The target is a Zn-ribbon domain-containing OB-fold protein from Halomicroarcula marina.

Target sequence: MSPDQDQRRGHDAFLDAVDADDAFYVECSNGHGSLPPRRACPHCGDQQLAERSLPETGRVQAHTVVHVPTEEFAGRAPYVTAIADFGPVTLTGLVVDSRAEDVENGMTVAVDTDETPEGDTSALVFVPR

Starting minibinder sequence: GKVRRLYRQITYDKDNKSVLVHVQFEFDGYKFEALFQAKTKEEAERLIRRFVRDVEKNGELELSYQPKEGNISVSYLPQ

Predicted complex (target, then binder):
Amino acid sequence: MSPDQDQRRGHDAFLDAVDADDAFYVECSNGHGSLPPRRACPHCGDQQLAERSLPETGRVQAHTVVHVPTEEFAGRAPYVTAIADFGPVTLTGLVVDSRAEDVENGMTVAVDTDETPEGDTSALVFVPR
Amino acid sequence: GKVRRLYRQITYDKDNKSVLVHVQFEFDGYKFEALFQAKTKEEAERLIRRFVRDVEKNGELELSYQPKEGNISVSYLPQ
């Protein structure tokens, strides 16, 4: 059995997987979903964890318009950040490809990544479906 | 390392009858944001404190956090 070298751990690993169209979450033997991938379930401590494919779509559960962003996003303000329910897990990301006033709770979205204004890093985004 | 709060915005979500707190943080040289949802501002502050404690203890960001009440998810912000 190959040792787990923590190659699919942390926030960056998840974003890399989204960018590769291979988004995942981790499920413990008690059925709890979580992210980022960790050694043990944050809900119950179970250490029997397996990767599962993230559902292709989720639903916006809550959202808010950010008017005073950090300097890195100043050119994108106002923008929408949202909590989206993908079933086993919920995620936060920016809602893109939509006017801010068109974003509503219950809206169907898919995960994607988008580059920051500097082009150096990625952010999790939600694209309307 | 220590988590530093860079920005905070509080709004009320009428649809869910809940408080949303958007917070932008810095930890160990990188920036990230989270959206906290709770029934009250006091509960949201408890969620934020627990989140910060967990980040500082574990050194990892939790992308999905399923407390009994509210919700927390995290995205990176660039530096």

All structures and effects on binding here are computed, not measured, with each outcome reflecting how a prediction rates the interface.

The first mutant changes the binder from Y to L at position 7, D to K at 13, K to H at 31 and N to L at 71. It scores far below the starting design, which remains the incumbent, or best so far. Originally, Y7 rests against target V68 and K31 forms a salt bridge with target E72. A smaller side chain and a mostly neutral histidine could weaken these contacts, but the mutant cannot be placed reliably on the target.

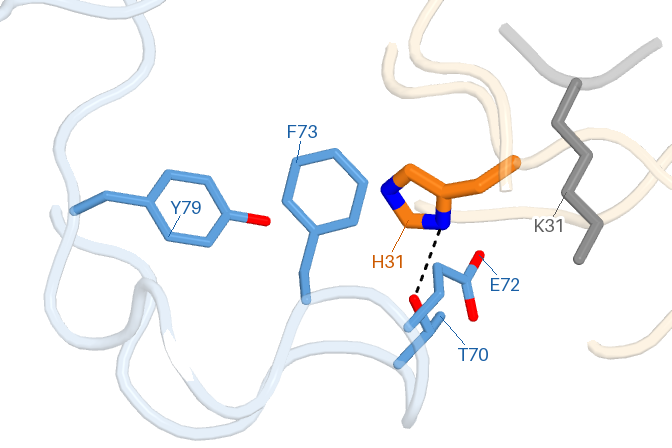
K to H at position 31 near target E72 and F73, with the old side chain gray, the new one orange and target residues blue. In every panel, a dashed line is a polar contact in that particular model; the text follows the consensus of the predictions, so the two can differ.

Mutating L to I at position 35 and L to F at 63 is predicted to be harmful. Both side chains gain neighbors, yet position 63 loses its backbone hydrogen bond with target L35. Binder Q24 and K31 also lose bonds to target T70 and E72. The added packing may not repay these polar losses.

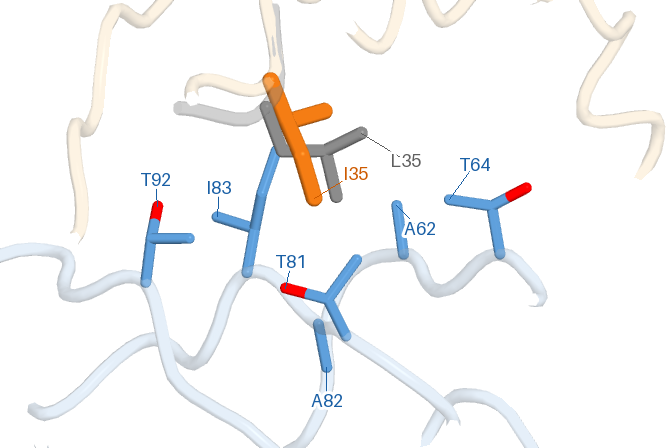
L to I at position 35, beside target T81, A82, I83 and T92.

The next mutant carries L to S at position 20, H to V at 22, Q to L at 37 and E to L at 60. It is expected to be a much weaker binder. Its pose is uncertain, but shortening L20 and H22 probably sacrifices packing against target A62, V66 and T81, and leucine cannot reproduce the hydrogen bond from Q37 to target Q61.

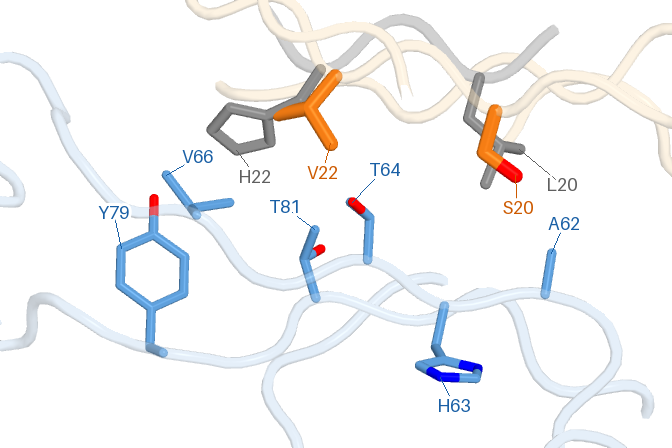
H to V at position 22 and L to S at 20, near target A62, V66 and T81.

Combining Q to H at position 24, K to D at 31, L to Q at 35 and E to F at 62 is inferior by the score. No dependable pose emerges. Plausible costs are the salt bridges from K31 to target E72 and from E62 to target R38, plus a polar amide where leucine met target A82 and I83.

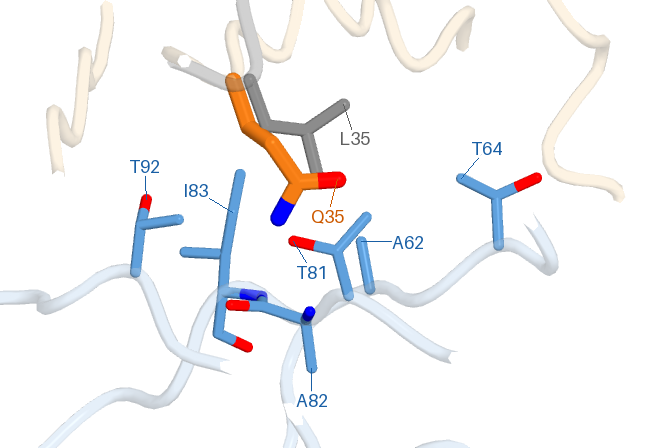
L to Q at position 35, beside target T81, A82 and I83.

The pair Q to H at position 24 and N to M at 71 is predicted to be harmless, though no improvement, so the incumbent stays. H24 keeps the hydrogen bond to target Y79 while trading target T70 for F73. M71 lies against target Q61, I83 and T90, which asparagine only grazed. Gains and losses may cancel.

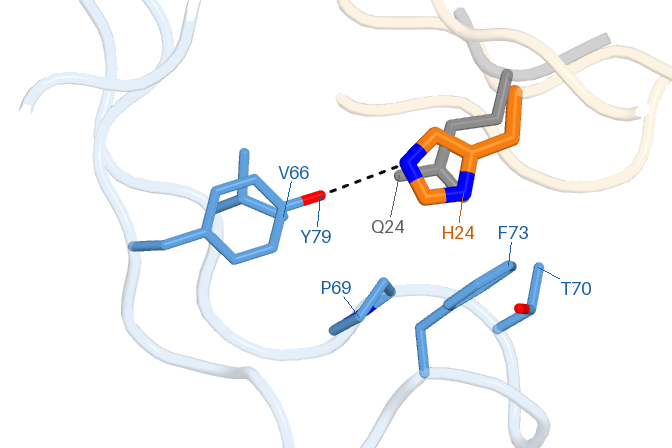
Q to H at position 24, among target T70, F73 and Y79.

With D to S at position 13 and Y to S at 76, the design scores below the incumbent. S76 still meets target H11, and D13 had little contact to lose. However, nearby binder residues D15 and N16 lose hydrogen bonds to target N105 and Q61, suggesting an indirect effect on their loop.

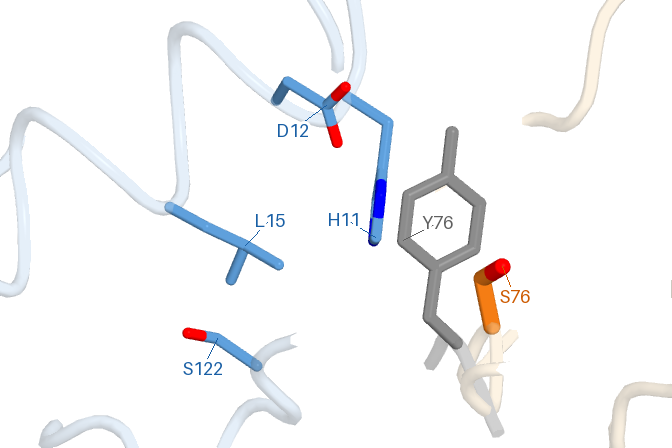
Y to S at position 76, near target H11 and D12.

Changing E to A at position 33 and L to I at 35 is expected to give a weaker binder. E33 only skimmed the target, whereas binder L35 sat against target T81, A82 and I83. Isoleucine's branching near the backbone may fit poorly here, but it is never tested alone and this pose is unreliable.

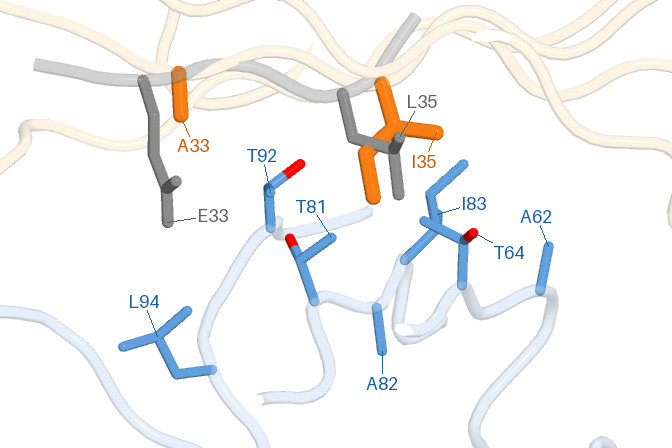
L to I at position 35 and E to A at 33, near target T81, I83 and L94.

A mutant with D to T at position 13, Y to L at 76, P to V at 78 and Q to K at 79 is inferior by the score. In the incumbent, Y76 touches target H11 and P78 touches target E72, F73 and T116. Replacing both rings may loosen this end of the binder, although there is no trustworthy pose to check.

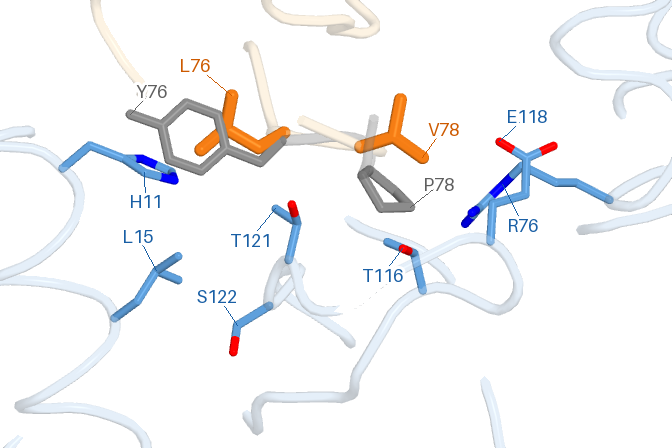
P to V at position 78 and Y to L at 76, near target H11 and T116.

Mutating E to H at position 33 and P to K at 78 is predicted to be helpful, and this mutant becomes the incumbent. Position 33 remains marginal to the interface. K78 leaves the proline's former partners, forming a salt bridge with target D16 and leaning on target S122. That charge pair is a plausible source of the gain, though neither mutation is isolated.

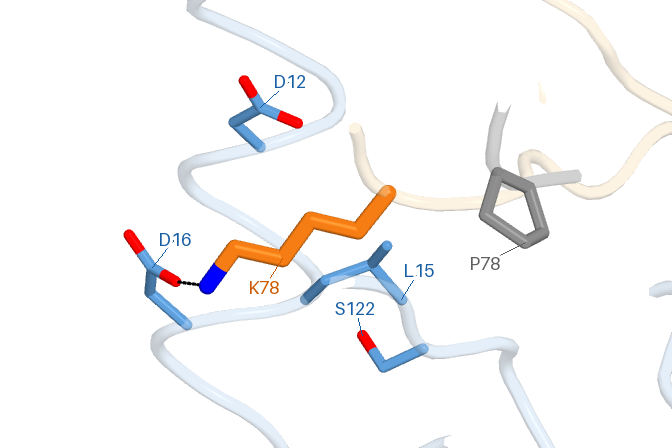
P to K at position 78 near target D16 and S122, with the old binder overlaid on the new pose.

The combination of L to Y at position 63 and S to L at 75 scores about level with the incumbent and is not kept. Y63 withdraws from target H11, F14 and L35. Meanwhile, L75 exchanges serine's hydrogen bond for broader packing along target T92, G93 and L94, which may compensate.

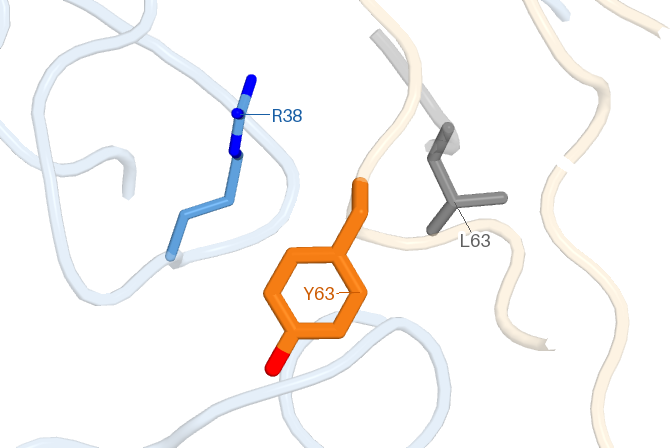
L to Y at position 63 near target R38, with the old binder overlaid on the new pose.

Next come L to M at position 63, N to I at 71, S to A at 73 and Y to R at 76. This mutant is expected to be a much stronger binder and becomes the incumbent. Flexible M63 keeps leucine's contacts, including the backbone bond, and also reaches target P36 and L91. I71 settles against hydrophobic target I83. A73 gives up serine's hydrogen bonds but stays against target L91 and T92. R76 retains target H11 and adds a salt bridge to target D12. Nonpolar fit and charge pairing may both contribute, but the credit cannot be divided.

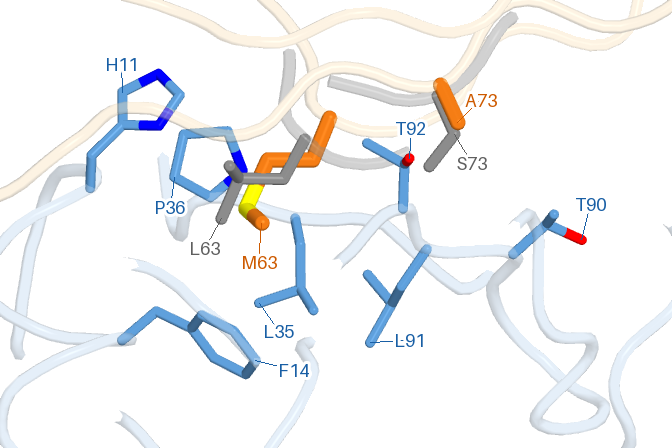
L to M at position 63 and S to A at 73, near target F14, L35, L91 and T92.

Changing Q to L at position 9 and K to N at 31 is predicted to be harmful. L9 touches target V66 but forfeits hydrogen bonds to target T64 and V65. N31 still meets target E72, without a salt bridge. Simple contact seems a poor substitute for these polar interactions.

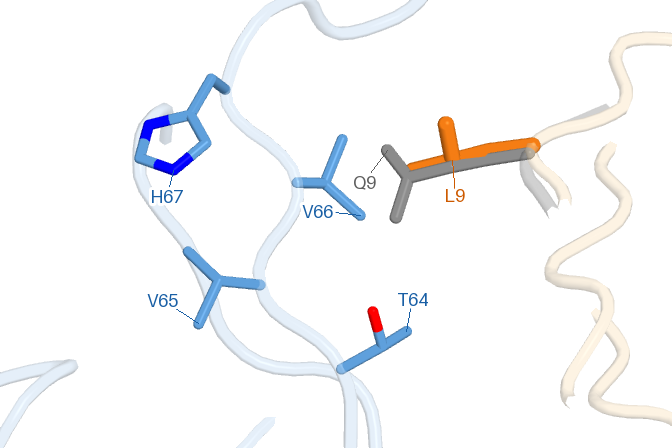
Q to L at position 9, beside target T64, V65 and V66.

The mutant with E to K at position 62, I to L at 71, L to T at 77 and K to L at 78 scores far below the incumbent. Reversing the charge at 62 breaks the salt bridge with target R38, while L78 loses both the bridge to target D16 and a backbone bond to target S122. Packing also thins at 71 and 77, so several losses probably add up.

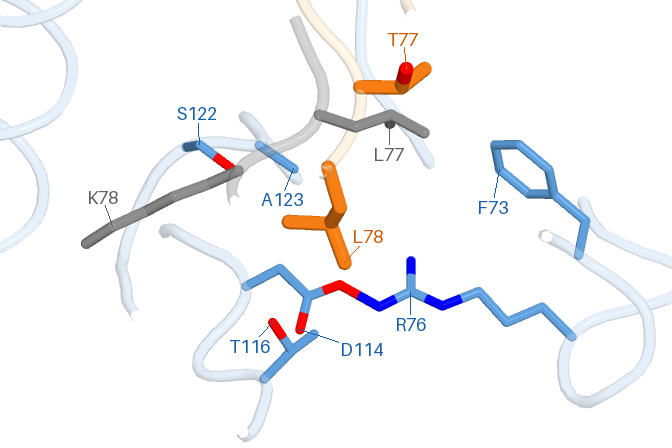
K to L at position 78 and L to T at 77 near target F73, S122 and A123, with the old binder overlaid on the new pose.

Mutating F to L at position 32, L to G at 35, L to F at 61 and M to F at 63 is far inferior by the score. Glycine has no side chain to cover target T81, A82 and I83, and position 61 loses its backbone hydrogen bonds to target H11 and R38. These look the likelier causes, since F63 keeps most of methionine's contacts and F32 was peripheral.

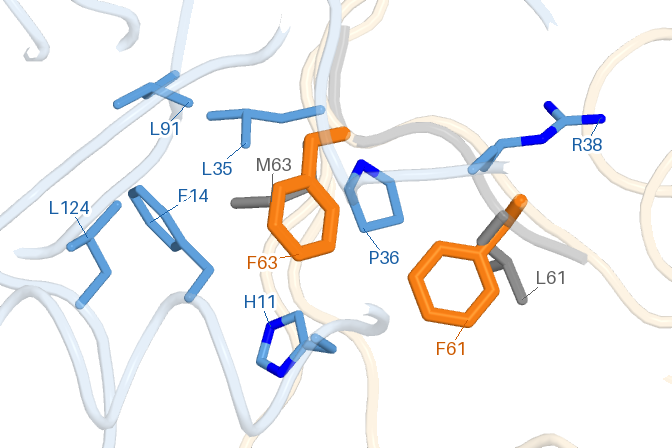
M to F at position 63 and L to F at 61, near target H11, P36 and R38.

With H to Y at position 33 and E to D at 60, the design is expected to be a weaker binder. Y33 trades target F73 for G93, L94 and a hydrogen bond to the L124 backbone. D60 preserves the salt bridge with target R38, while binder M63 loses target L91. These mixed changes do not clearly explain the result.

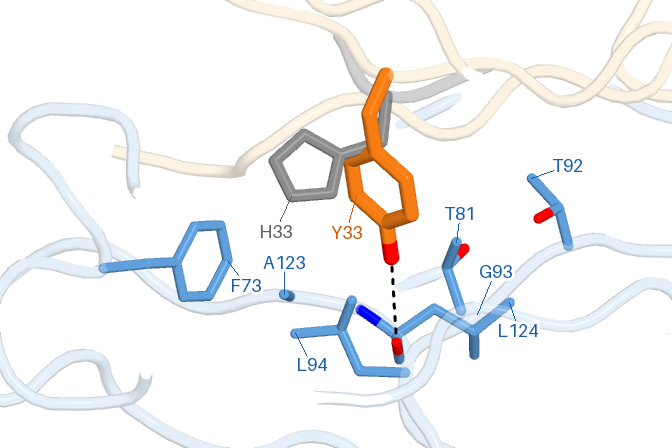
H to Y at position 33, among target F73, G93, L94 and L124.

Combining Y to W at position 7, Q to D at 9, S to I at 75 and K to Q at 78 is predicted to be very harmful. Positions 7 and 9 lose their hold on the target stretch from T64 to T70, and neutral Q78 loses the bridge to target D16. New packing by I75 along target T92 to L94 apparently cannot compensate.

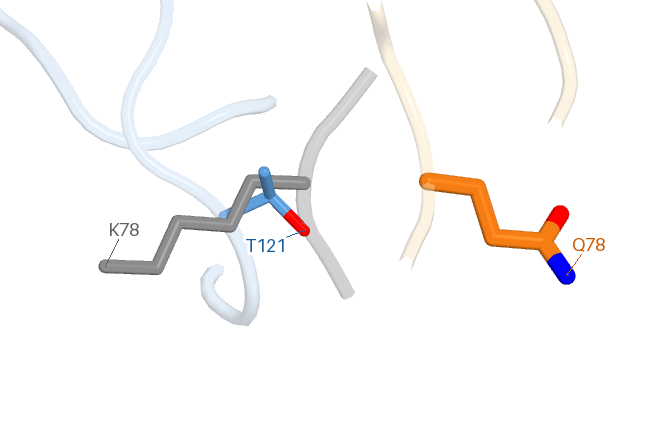
K to Q at position 78 near target T121, with the old binder overlaid on the new pose.

The best design overall is therefore the incumbent carrying E to H at position 33, L to M at 63, N to I at 71, S to A at 73, Y to R at 76 and P to K at 78. It scores far above the start, and its interface is predicted with confidence.

Final sequence: GKVRRLYRQITYDKDNKSVLVHVQFEFDGYKFHALFQAKTKEEAERLIRRFVRDVEKNGELEMSYQPKEGIIAVSRLKQ

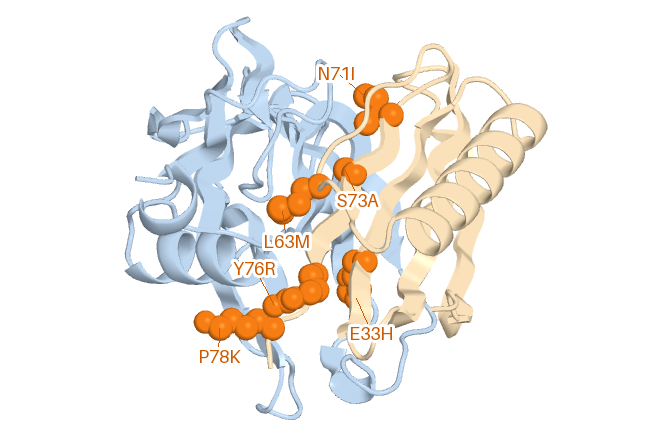
The final complex, with the target pale blue, the binder pale orange and side chains that differ from the start as orange spheres.

Because every mutant combines mutations, the preferences of single positions are inferences. The predictions favor nonpolar side chains over the target's hydrophobic patches: leucine at binder position 35 and isoleucine at 71 against target I83, methionine at 63 against target F14, L35 and L91, and a small alanine at 73 beside target L91. Binder L20, H22 and L77 extend the packing.

They also favor matched charges and hydrogen bonds. Binder K31, R76 and K78 pair with target E72, D12 and D16, while acidic residues at binder positions 60 and 62 face target R38. Binder Y7, Q9, T11 and Q24 hold the target from T64 to T70, although histidine appears tolerable at 24.

The predictions disfavor neutralizing or reversing those charges, replacing binder L35, and giving up the hydrogen bonds of Q9. Aromatic residues at 63 show no advantage, and extra packing is no guarantee of a better score when established polar contacts are lost.